User: How does a small helical binder grip a surface where greasy side chains lie among glutamates, covering the former without stranding the charges? The target is a carrier domain-containing protein from Streptomycetaceae.

Target: MTEDEIRAAVREVALEILELEPEELADEADLEDLGGDSIMRLELVSALQQRLGVRYTVDDEVRINSVKSAVEITQNVLAS

Starting binder, 65 residues: SRPTLQEVDPFLEVVVEHLRALPRGERAQHIEDVIAYLVRRAGLTPAQADENRSKLRAADAEIDA

The two are predicted to dock like this:
Amino acid sequence: MTEDEIRAAVREVALEILELEPEELADEADLEDLGGDSIMRLELVSALQQRLGVRYTVDDEVRINSVKSAVEITQNVLAS
Amino acid sequence: SRPTLQEVDPFLEVVVEHLRALPRGERAQHIEDVIAYLVRRAGLTPAQADENRSKLRAADAEIDA
């Protein structure tokens, strides 16, 4: 998958779970600042694993706190 | 969007992985917080909430076994 394809999937999932309009979700924004809590982030992780066919470690999952970090971590997982 | 039971099981797998990282004294409350989250997000019935709570409690018991 390309970076753009990964970012589009991450954004689609995050917008759905956080119930945001596209313009409300800046890629660099911390998801907690947008209304996400730690349990909501576990739902995000689960949805990304299913949508992208990836498996994260717990260390990967705790670093997912924004669209940007989710894209970066997903790229690293898919490259290994 | 409307979650399904299938989406709940993959979510619970992620939750179980993270229980191991929590201090032992925080796990019981975390399980309750997760179940409350699922009721809100997935619309679980009381029976479905009880079933999933039992799954998480069983997984928690295995951590210390």

Model: It needs nonpolar bulk and polar partners in register. The structures and binding changes here all come from computation, not measurement.

User: Tell me if changing the binder's glutamate 51 to arginine, lysine 55 to isoleucine and arginine 57 to leucine compromises binding. All sit in helix 3, without steady target contact.

Model: No, predicted binding is about the same, probably because the replacements also miss the target. The start remains the running best, and each mutant builds on it until one does better.

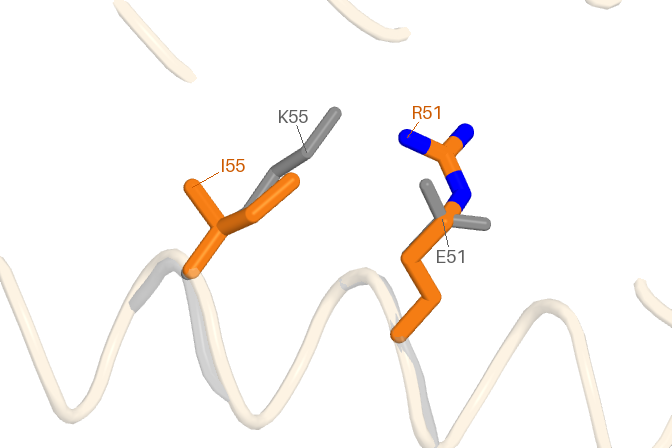
Glutamate 51 to arginine and lysine 55 to isoleucine, with old side chains gray, new ones orange, and no target residue (otherwise blue) near enough to draw. Each close-up shows one of several predicted models, with close polar atoms joined by dashes; some don't hold up in repeat predictions, and the text doesn't count them.

User: Do serine 1 to asparagine, tyrosine 37 to phenylalanine and arginine 41 to lysine weaken or strengthen binding? Ser1 grazes target Glu16. In helix 2, Tyr37 lies against target Ile39, Met40 and Glu43, hydrogen-bonding to the last, while Arg41 salt-bridges target Glu19 and Glu43.

Model: They greatly weaken predicted binding, leaving no reliable pose. Phenylalanine lacks the hydroxyl for that hydrogen bond, which may contribute.

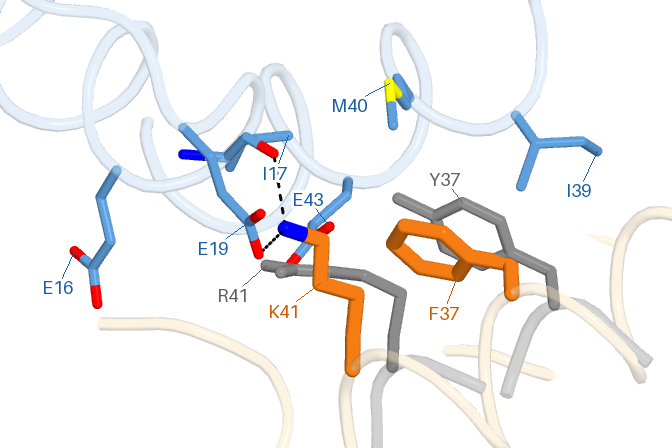
Tyrosine 37 to phenylalanine and arginine 41 to lysine, near target Glu19, Ile39, Met40 and Glu43.

User: Should valine 14 to isoleucine, aspartate 33 to lysine and arginine 41 to lysine keep, gain or lose binding? Val14, in helix 1, nestles against target Leu42, Val45 and Ser46; Asp33 brushes target Ile39.

Model: Likely lose it. Positions 14 and 33 keep their contacts. Lys41 bridges target Glu43 and hydrogen-bonds to the Ile17 backbone, but misses Glu19. Binder Phe11 loses its backbone hydrogen bond to target Ser46, so the larger isoleucine may nudge helix 1.

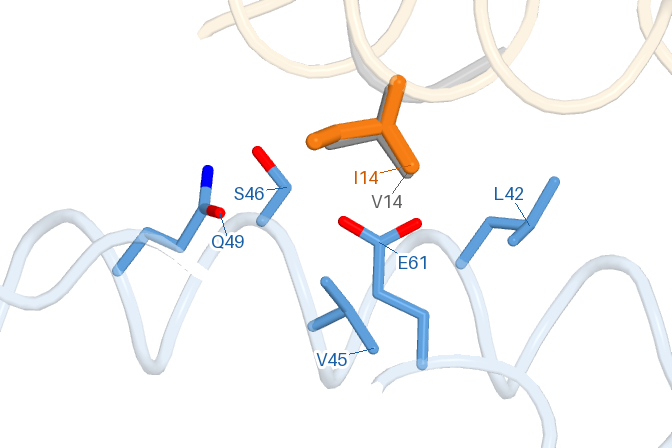
Valine 14 to isoleucine, beside target Leu42, Val45 and Ser46.

User: Evaluate serine 1 to glycine, phenylalanine 11 to tyrosine and aspartate 33 to serine. Besides that bond, Phe11 rests on target Leu42 and Glu43; the others make glancing contacts.

Model: Predicted affinity drops sharply, with no trustworthy complex. Burying a new hydroxyl at 11 could be costly, though that change isn't isolated.

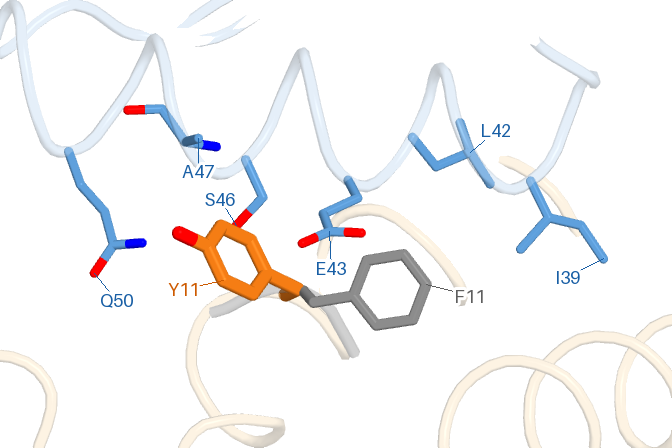
Phenylalanine 11 to tyrosine, overlaid on the earlier pose near target Leu42, Glu43 and Ser46.

User: Would you expect glutamate 7 to aspartate, phenylalanine 11 to isoleucine and histidine 30 to phenylalanine to loosen the hold? Glu7 skims target Ser46, and His30 leans on target Ile39.

Model: Yes, the modelled hold loosens. Asp7 loses contact and Phe30 shifts to target Leu42. Ile11 meets target Ser46 but leaves Leu42 and Glu43, suggesting that a short, branched side chain lacks the reach.

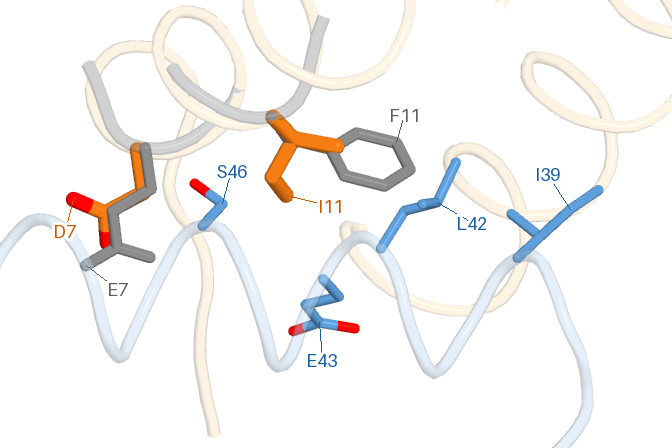
Phenylalanine 11 to isoleucine and glutamate 7 to aspartate, near target Leu42, Glu43 and Ser46.

User: Tell me if phenylalanine 11 to tyrosine, glutamate 17 to tyrosine and arginine 41 to glutamate compromise binding. Glu17 sits near the like charge of target Glu61.

Model: Yes, predicted binding is badly compromised, and no dependable pose emerges. Glu41 would face the target glutamates that arginine attracted, and Tyr11 is again suspect.

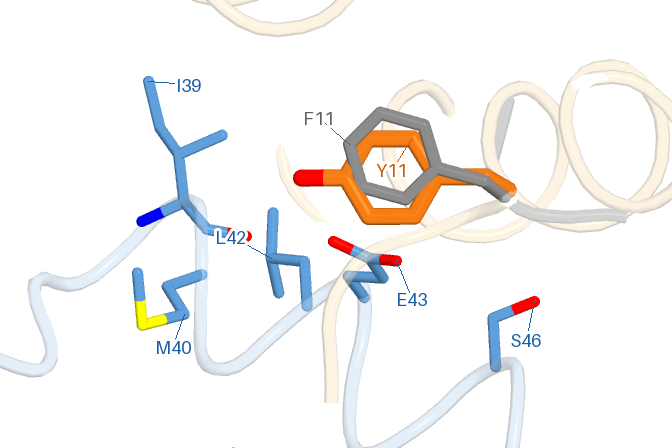
Phenylalanine 11 to tyrosine, overlaid on the earlier pose beside target Leu42 and Glu43.

User: Do aspartate 33 to proline, valine 34 to serine and arginine 41 to histidine weaken or strengthen binding? Val34 covers target Ile39.

Model: They weaken it greatly in the prediction, with no convincing placement. Proline may disrupt helix 2, serine gives up nonpolar cover, and mostly neutral histidine is a poor salt-bridge partner.

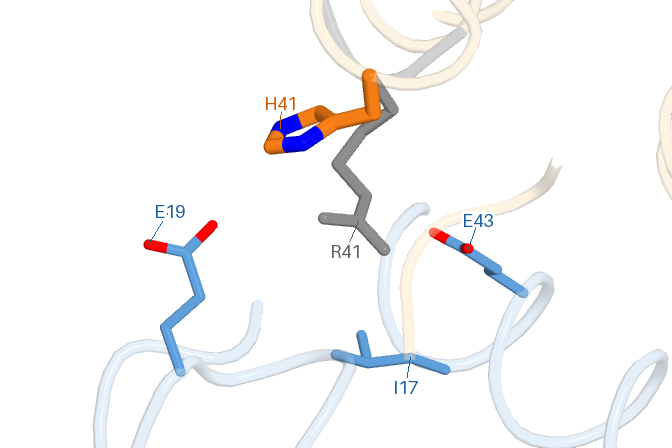
Arginine 41 to histidine, overlaid on the earlier pose near target Ile17, Glu19 and Glu43.

User: Should serine 1 to histidine, proline 10 to asparagine and phenylalanine 11 to methionine keep, gain or lose binding? Pro10 rests against target Gln50.

Model: Likely gain it, making this the running best. His1 settles against target Glu16. Asn10 keeps target Gln50 and adds a backbone hydrogen bond to Ser46. Met11 preserves phenylalanine's contacts, and Arg41 now also lies against target Glu43. Flexible methionine may let helix 1 seat better, but the three changes share the credit.

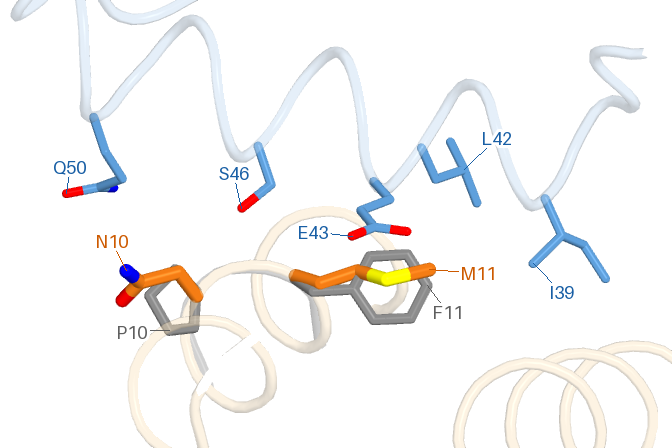
Phenylalanine 11 to methionine and proline 10 to asparagine, beside target Leu42, Glu43, Ser46 and Gln50.

User: Evaluate valine 14 to threonine, histidine 30 to isoleucine and arginine 41 to lysine on that design. The old residues meet the target around Leu42, Ile39 and Glu43, respectively.

Model: Computed affinity decreases. Thr14 only grazes its neighbors, and Ile30 loses contact, although Asp33 now covers target Ile39. Lys41 engages target Ile17 and Glu43. Threonine is valine-sized, so its polarity may be the problem.

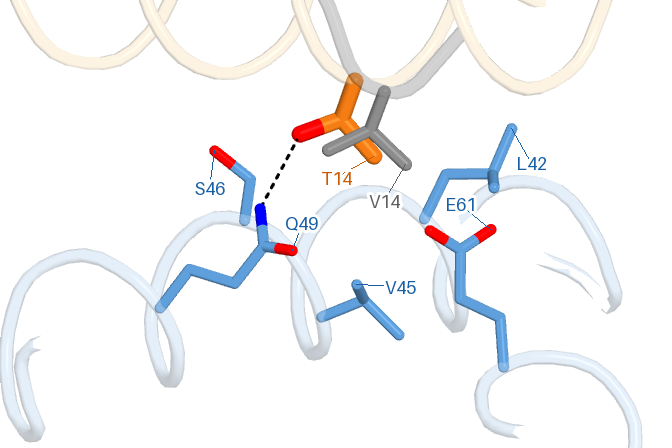
Valine 14 to threonine, near target Leu42, Val45 and Ser46.

User: Would you expect proline 3 to glutamate, glutamate 13 to proline and tyrosine 37 to leucine to loosen the hold? Pro3, in a loop, brushes target Glu43; Glu13 has no steady partner.

Model: Yes, the predicted hold loosens drastically, without a credible pose. Proline could kink helix 1, and leucine cannot supply tyrosine's hydrogen bond.

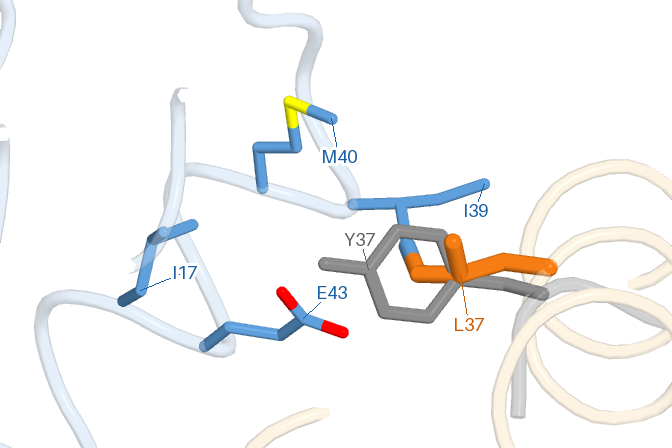
Tyrosine 37 to leucine, near target Ile39, Met40 and Glu43.

User: Tell me if proline 3 to tyrosine, valine 15 to isoleucine and aspartate 33 to leucine compromise binding. They lightly touch target Glu43, Leu42 and Ile39, respectively.

Model: Yes, severely in the prediction, and no reliable complex forms. Such slight original contacts don't explain the loss.

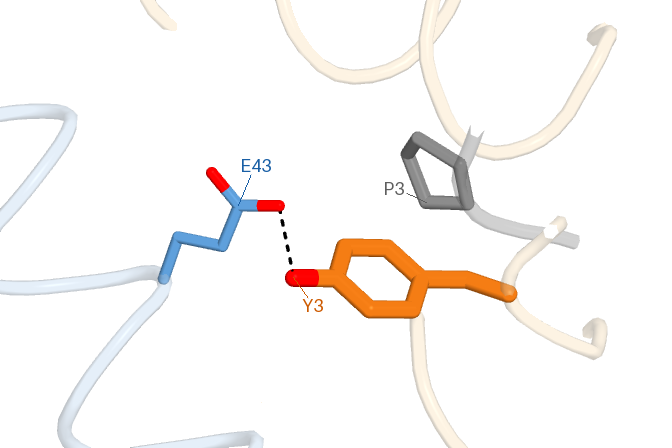
Proline 3 to tyrosine, near target Glu43.

User: Do asparagine 10 to aspartate, histidine 18 to glutamate and tyrosine 37 to lysine weaken or strengthen binding? His18 lies against target Leu42, Val58 and Glu61, hydrogen-bonding to the last.

Model: They sharply weaken modelled binding, leaving the pose uncertain. Glu18 would probably repel target Glu61, and Lys37 removes the ring covering target Ile39 and Met40.

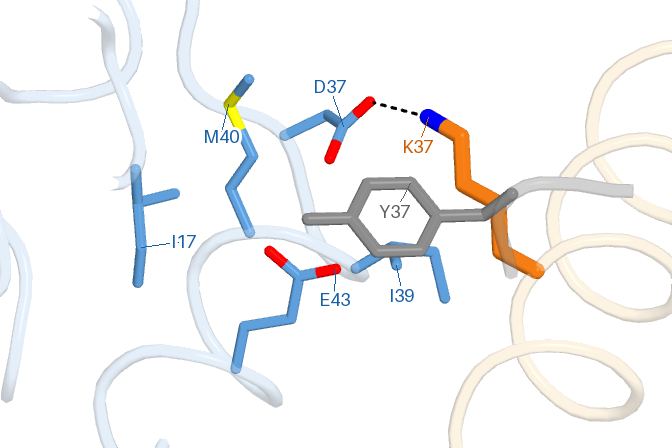
Tyrosine 37 to lysine, near target Ile39, Met40 and Glu43.

User: Should methionine 11 to arginine, valine 14 to glutamine and histidine 18 to tyrosine keep, gain or lose binding? All three surround target Leu42.

Model: Likely lose it heavily, with no dependable placement. Larger side chains, one of them charged, plausibly crowd this nonpolar patch.

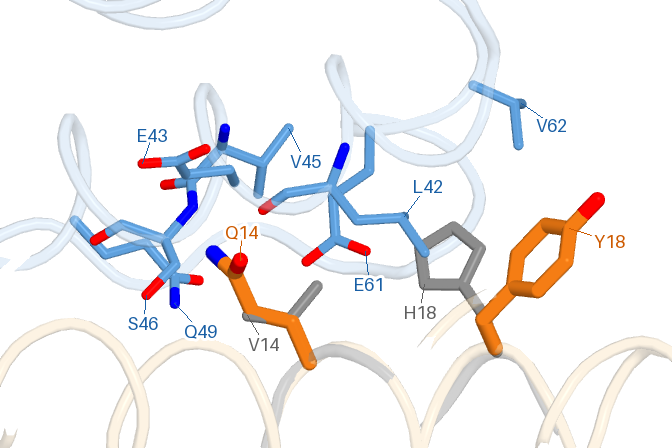
Histidine 18 to tyrosine and valine 14 to glutamine, overlaid on the earlier pose near target Leu42, Val45 and Glu61.

User: Evaluate methionine 11 to isoleucine, valine 14 to methionine and valine 15 to tryptophan. These also meet target Leu42, Val15 only faintly.

Model: Predicted affinity falls steeply, and no convincing pose remains. All the replacements are hydrophobic, so shape is the likelier trouble.

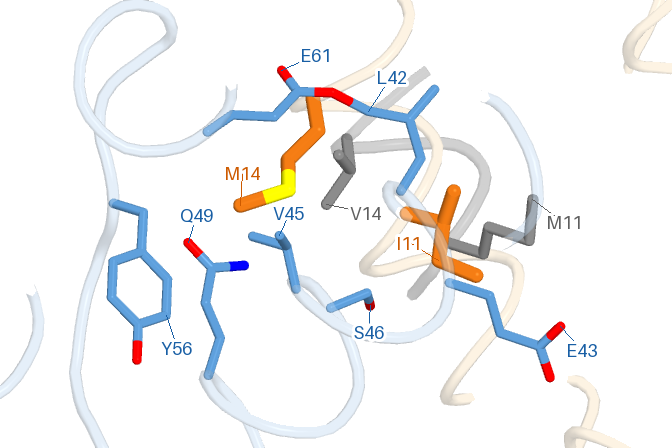
Valine 14 to methionine and methionine 11 to isoleucine, near target Leu42, Val45 and Ser46.

User: Would you expect histidine 1 to tyrosine, glutamate 17 to aspartate and arginine 41 to phenylalanine to loosen the hold? His1 touches target Glu16, Glu17 here salt-bridges target Arg55, and Arg41 pairs with target Glu43.

Model: Yes, the computed hold is far looser, without a trustworthy pose. Phenylalanine cannot form a salt bridge, and aspartate may fall short of target Arg55.

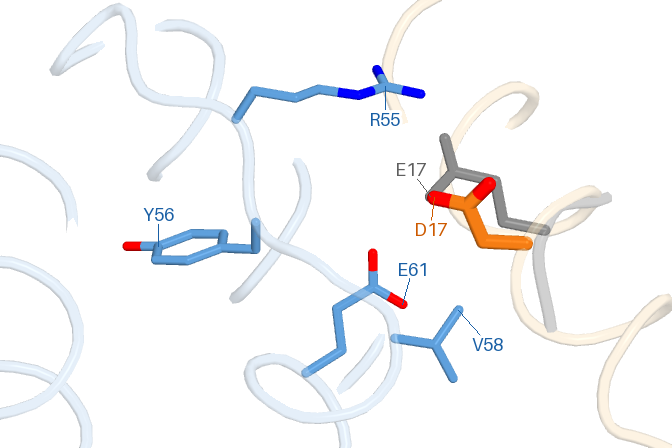
Glutamate 17 to aspartate, near target Arg55 and Glu61.

User: Tell me if valine 14 to methionine, histidine 30 to asparagine and aspartate 33 to asparagine compromise binding. Val14 sits against target Leu42, Val45 and Ser46, the others by target Ile39.

Model: Yes, predicted binding suffers greatly. Asn30 loses contact, while Asn33 still skims target Ile39. Met14 trades target Ser46 for Gln49, and His18 loses its packing and hydrogen bond with target Glu61. The longer methionine may displace its helical neighbor.

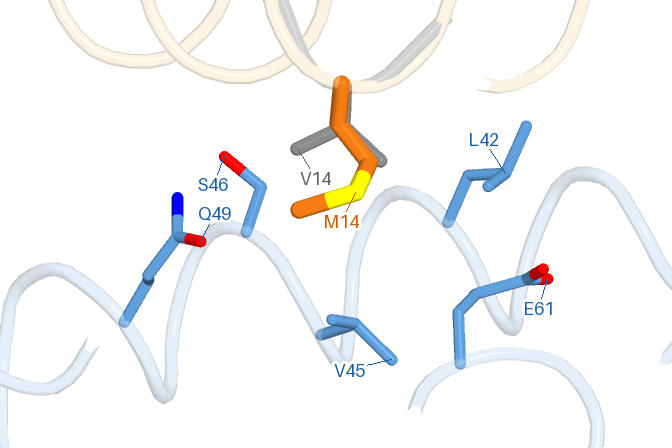
Valine 14 to methionine, beside target Leu42, Val45, Gln49 and Glu61.

User: Do proline 3 to methionine, glutamate 7 to lysine and arginine 41 to lysine weaken or strengthen binding? Pro3 and Glu7 just brush target Glu43 and Ser46, respectively; Arg41 bridges Glu43.

Model: They strengthen predicted binding, giving a new running best. Met3 lies against target Glu43, Lys7 salt-bridges target Glu16, and Lys41 engages target Glu43 and the Ile17 backbone. His30 leaves target Ile39. Since Lys41 also appeared in weaker mutants, the new contacts at 3 and 7 are the likelier explanation.

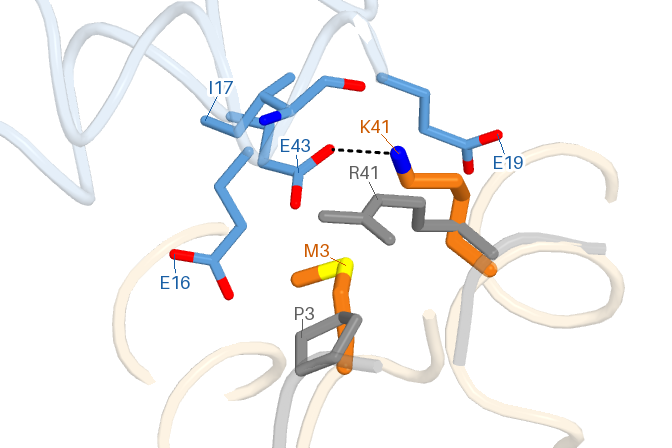
Arginine 41 to lysine and proline 3 to methionine, near target Glu16, Ile17 and Glu43.

User: Should valine 14 to isoleucine, glutamate 17 to serine and lysine 41 to glutamate keep, gain or lose binding? Val14 and Lys41 hold the contacts described, and Glu17 neighbors target Glu61.

Model: Likely lose it. Ile14 keeps valine's partners, Ser17 grazes target Val58 and Glu61, and Glu41 has no steady contact. Losing lysine's bonds probably outweighs any relief of repulsion at 17.

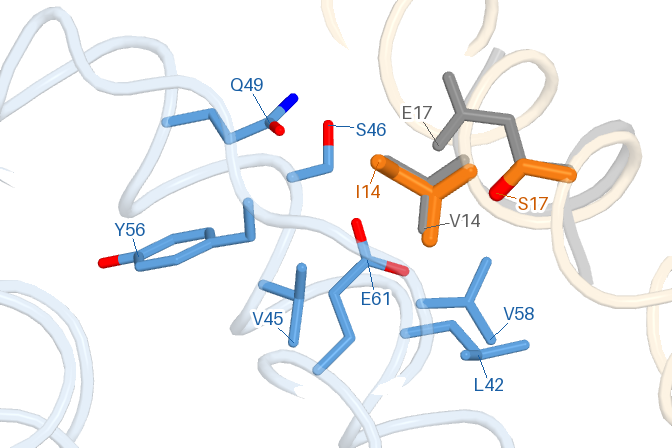
Valine 14 to isoleucine and glutamate 17 to serine, near target Leu42, Val45, Val58 and Glu61.

User: Which design is best overall, and what does this target want?

Model: The best carries His1, Met3, Lys7, Asn10, Met11 and Lys41. It is predicted to bind far better than the start, with a confidently modelled interface.

Final binder: HRMTLQKVDNMLEVVVEHLRALPRGERAQHIEDVIAYLVRKAGLTPAQADENRSKLRAADAEIDA

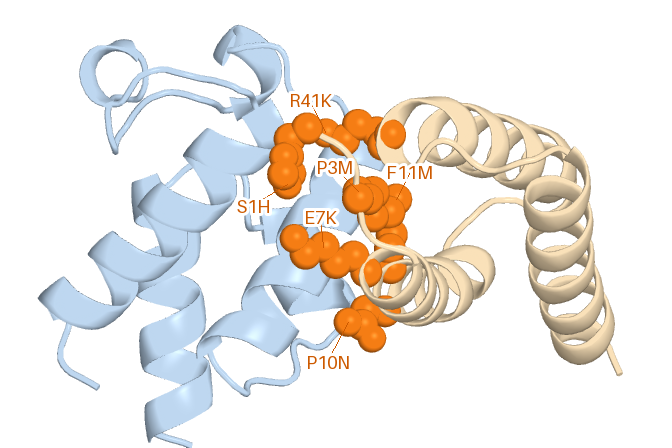
The final complex, with the target pale blue, the binder pale orange and changed side chains as orange spheres.

Because changes came in groups, individual preferences are inferences. On binder helix 1, the predictions favor flexible, nonpolar Met11 and compact Val14 over target Leu42, with Asn10 by target Ser46 and Gln50, and His18 hydrogen-bonded to target Glu61. On helix 2, they favor Val34 and Tyr37 covering target Ile39, with the tyrosine also bonding to Glu43. At the acidic rim, they favor Lys7 facing target Glu16, and Met3 plus a positive charge at 41 beside target Glu43.

They disfavor acidic residues at 18 or 41, larger or polar residues at 14, tyrosine, isoleucine or arginine at 11, replacing Tyr37, and new prolines within the contacting helices.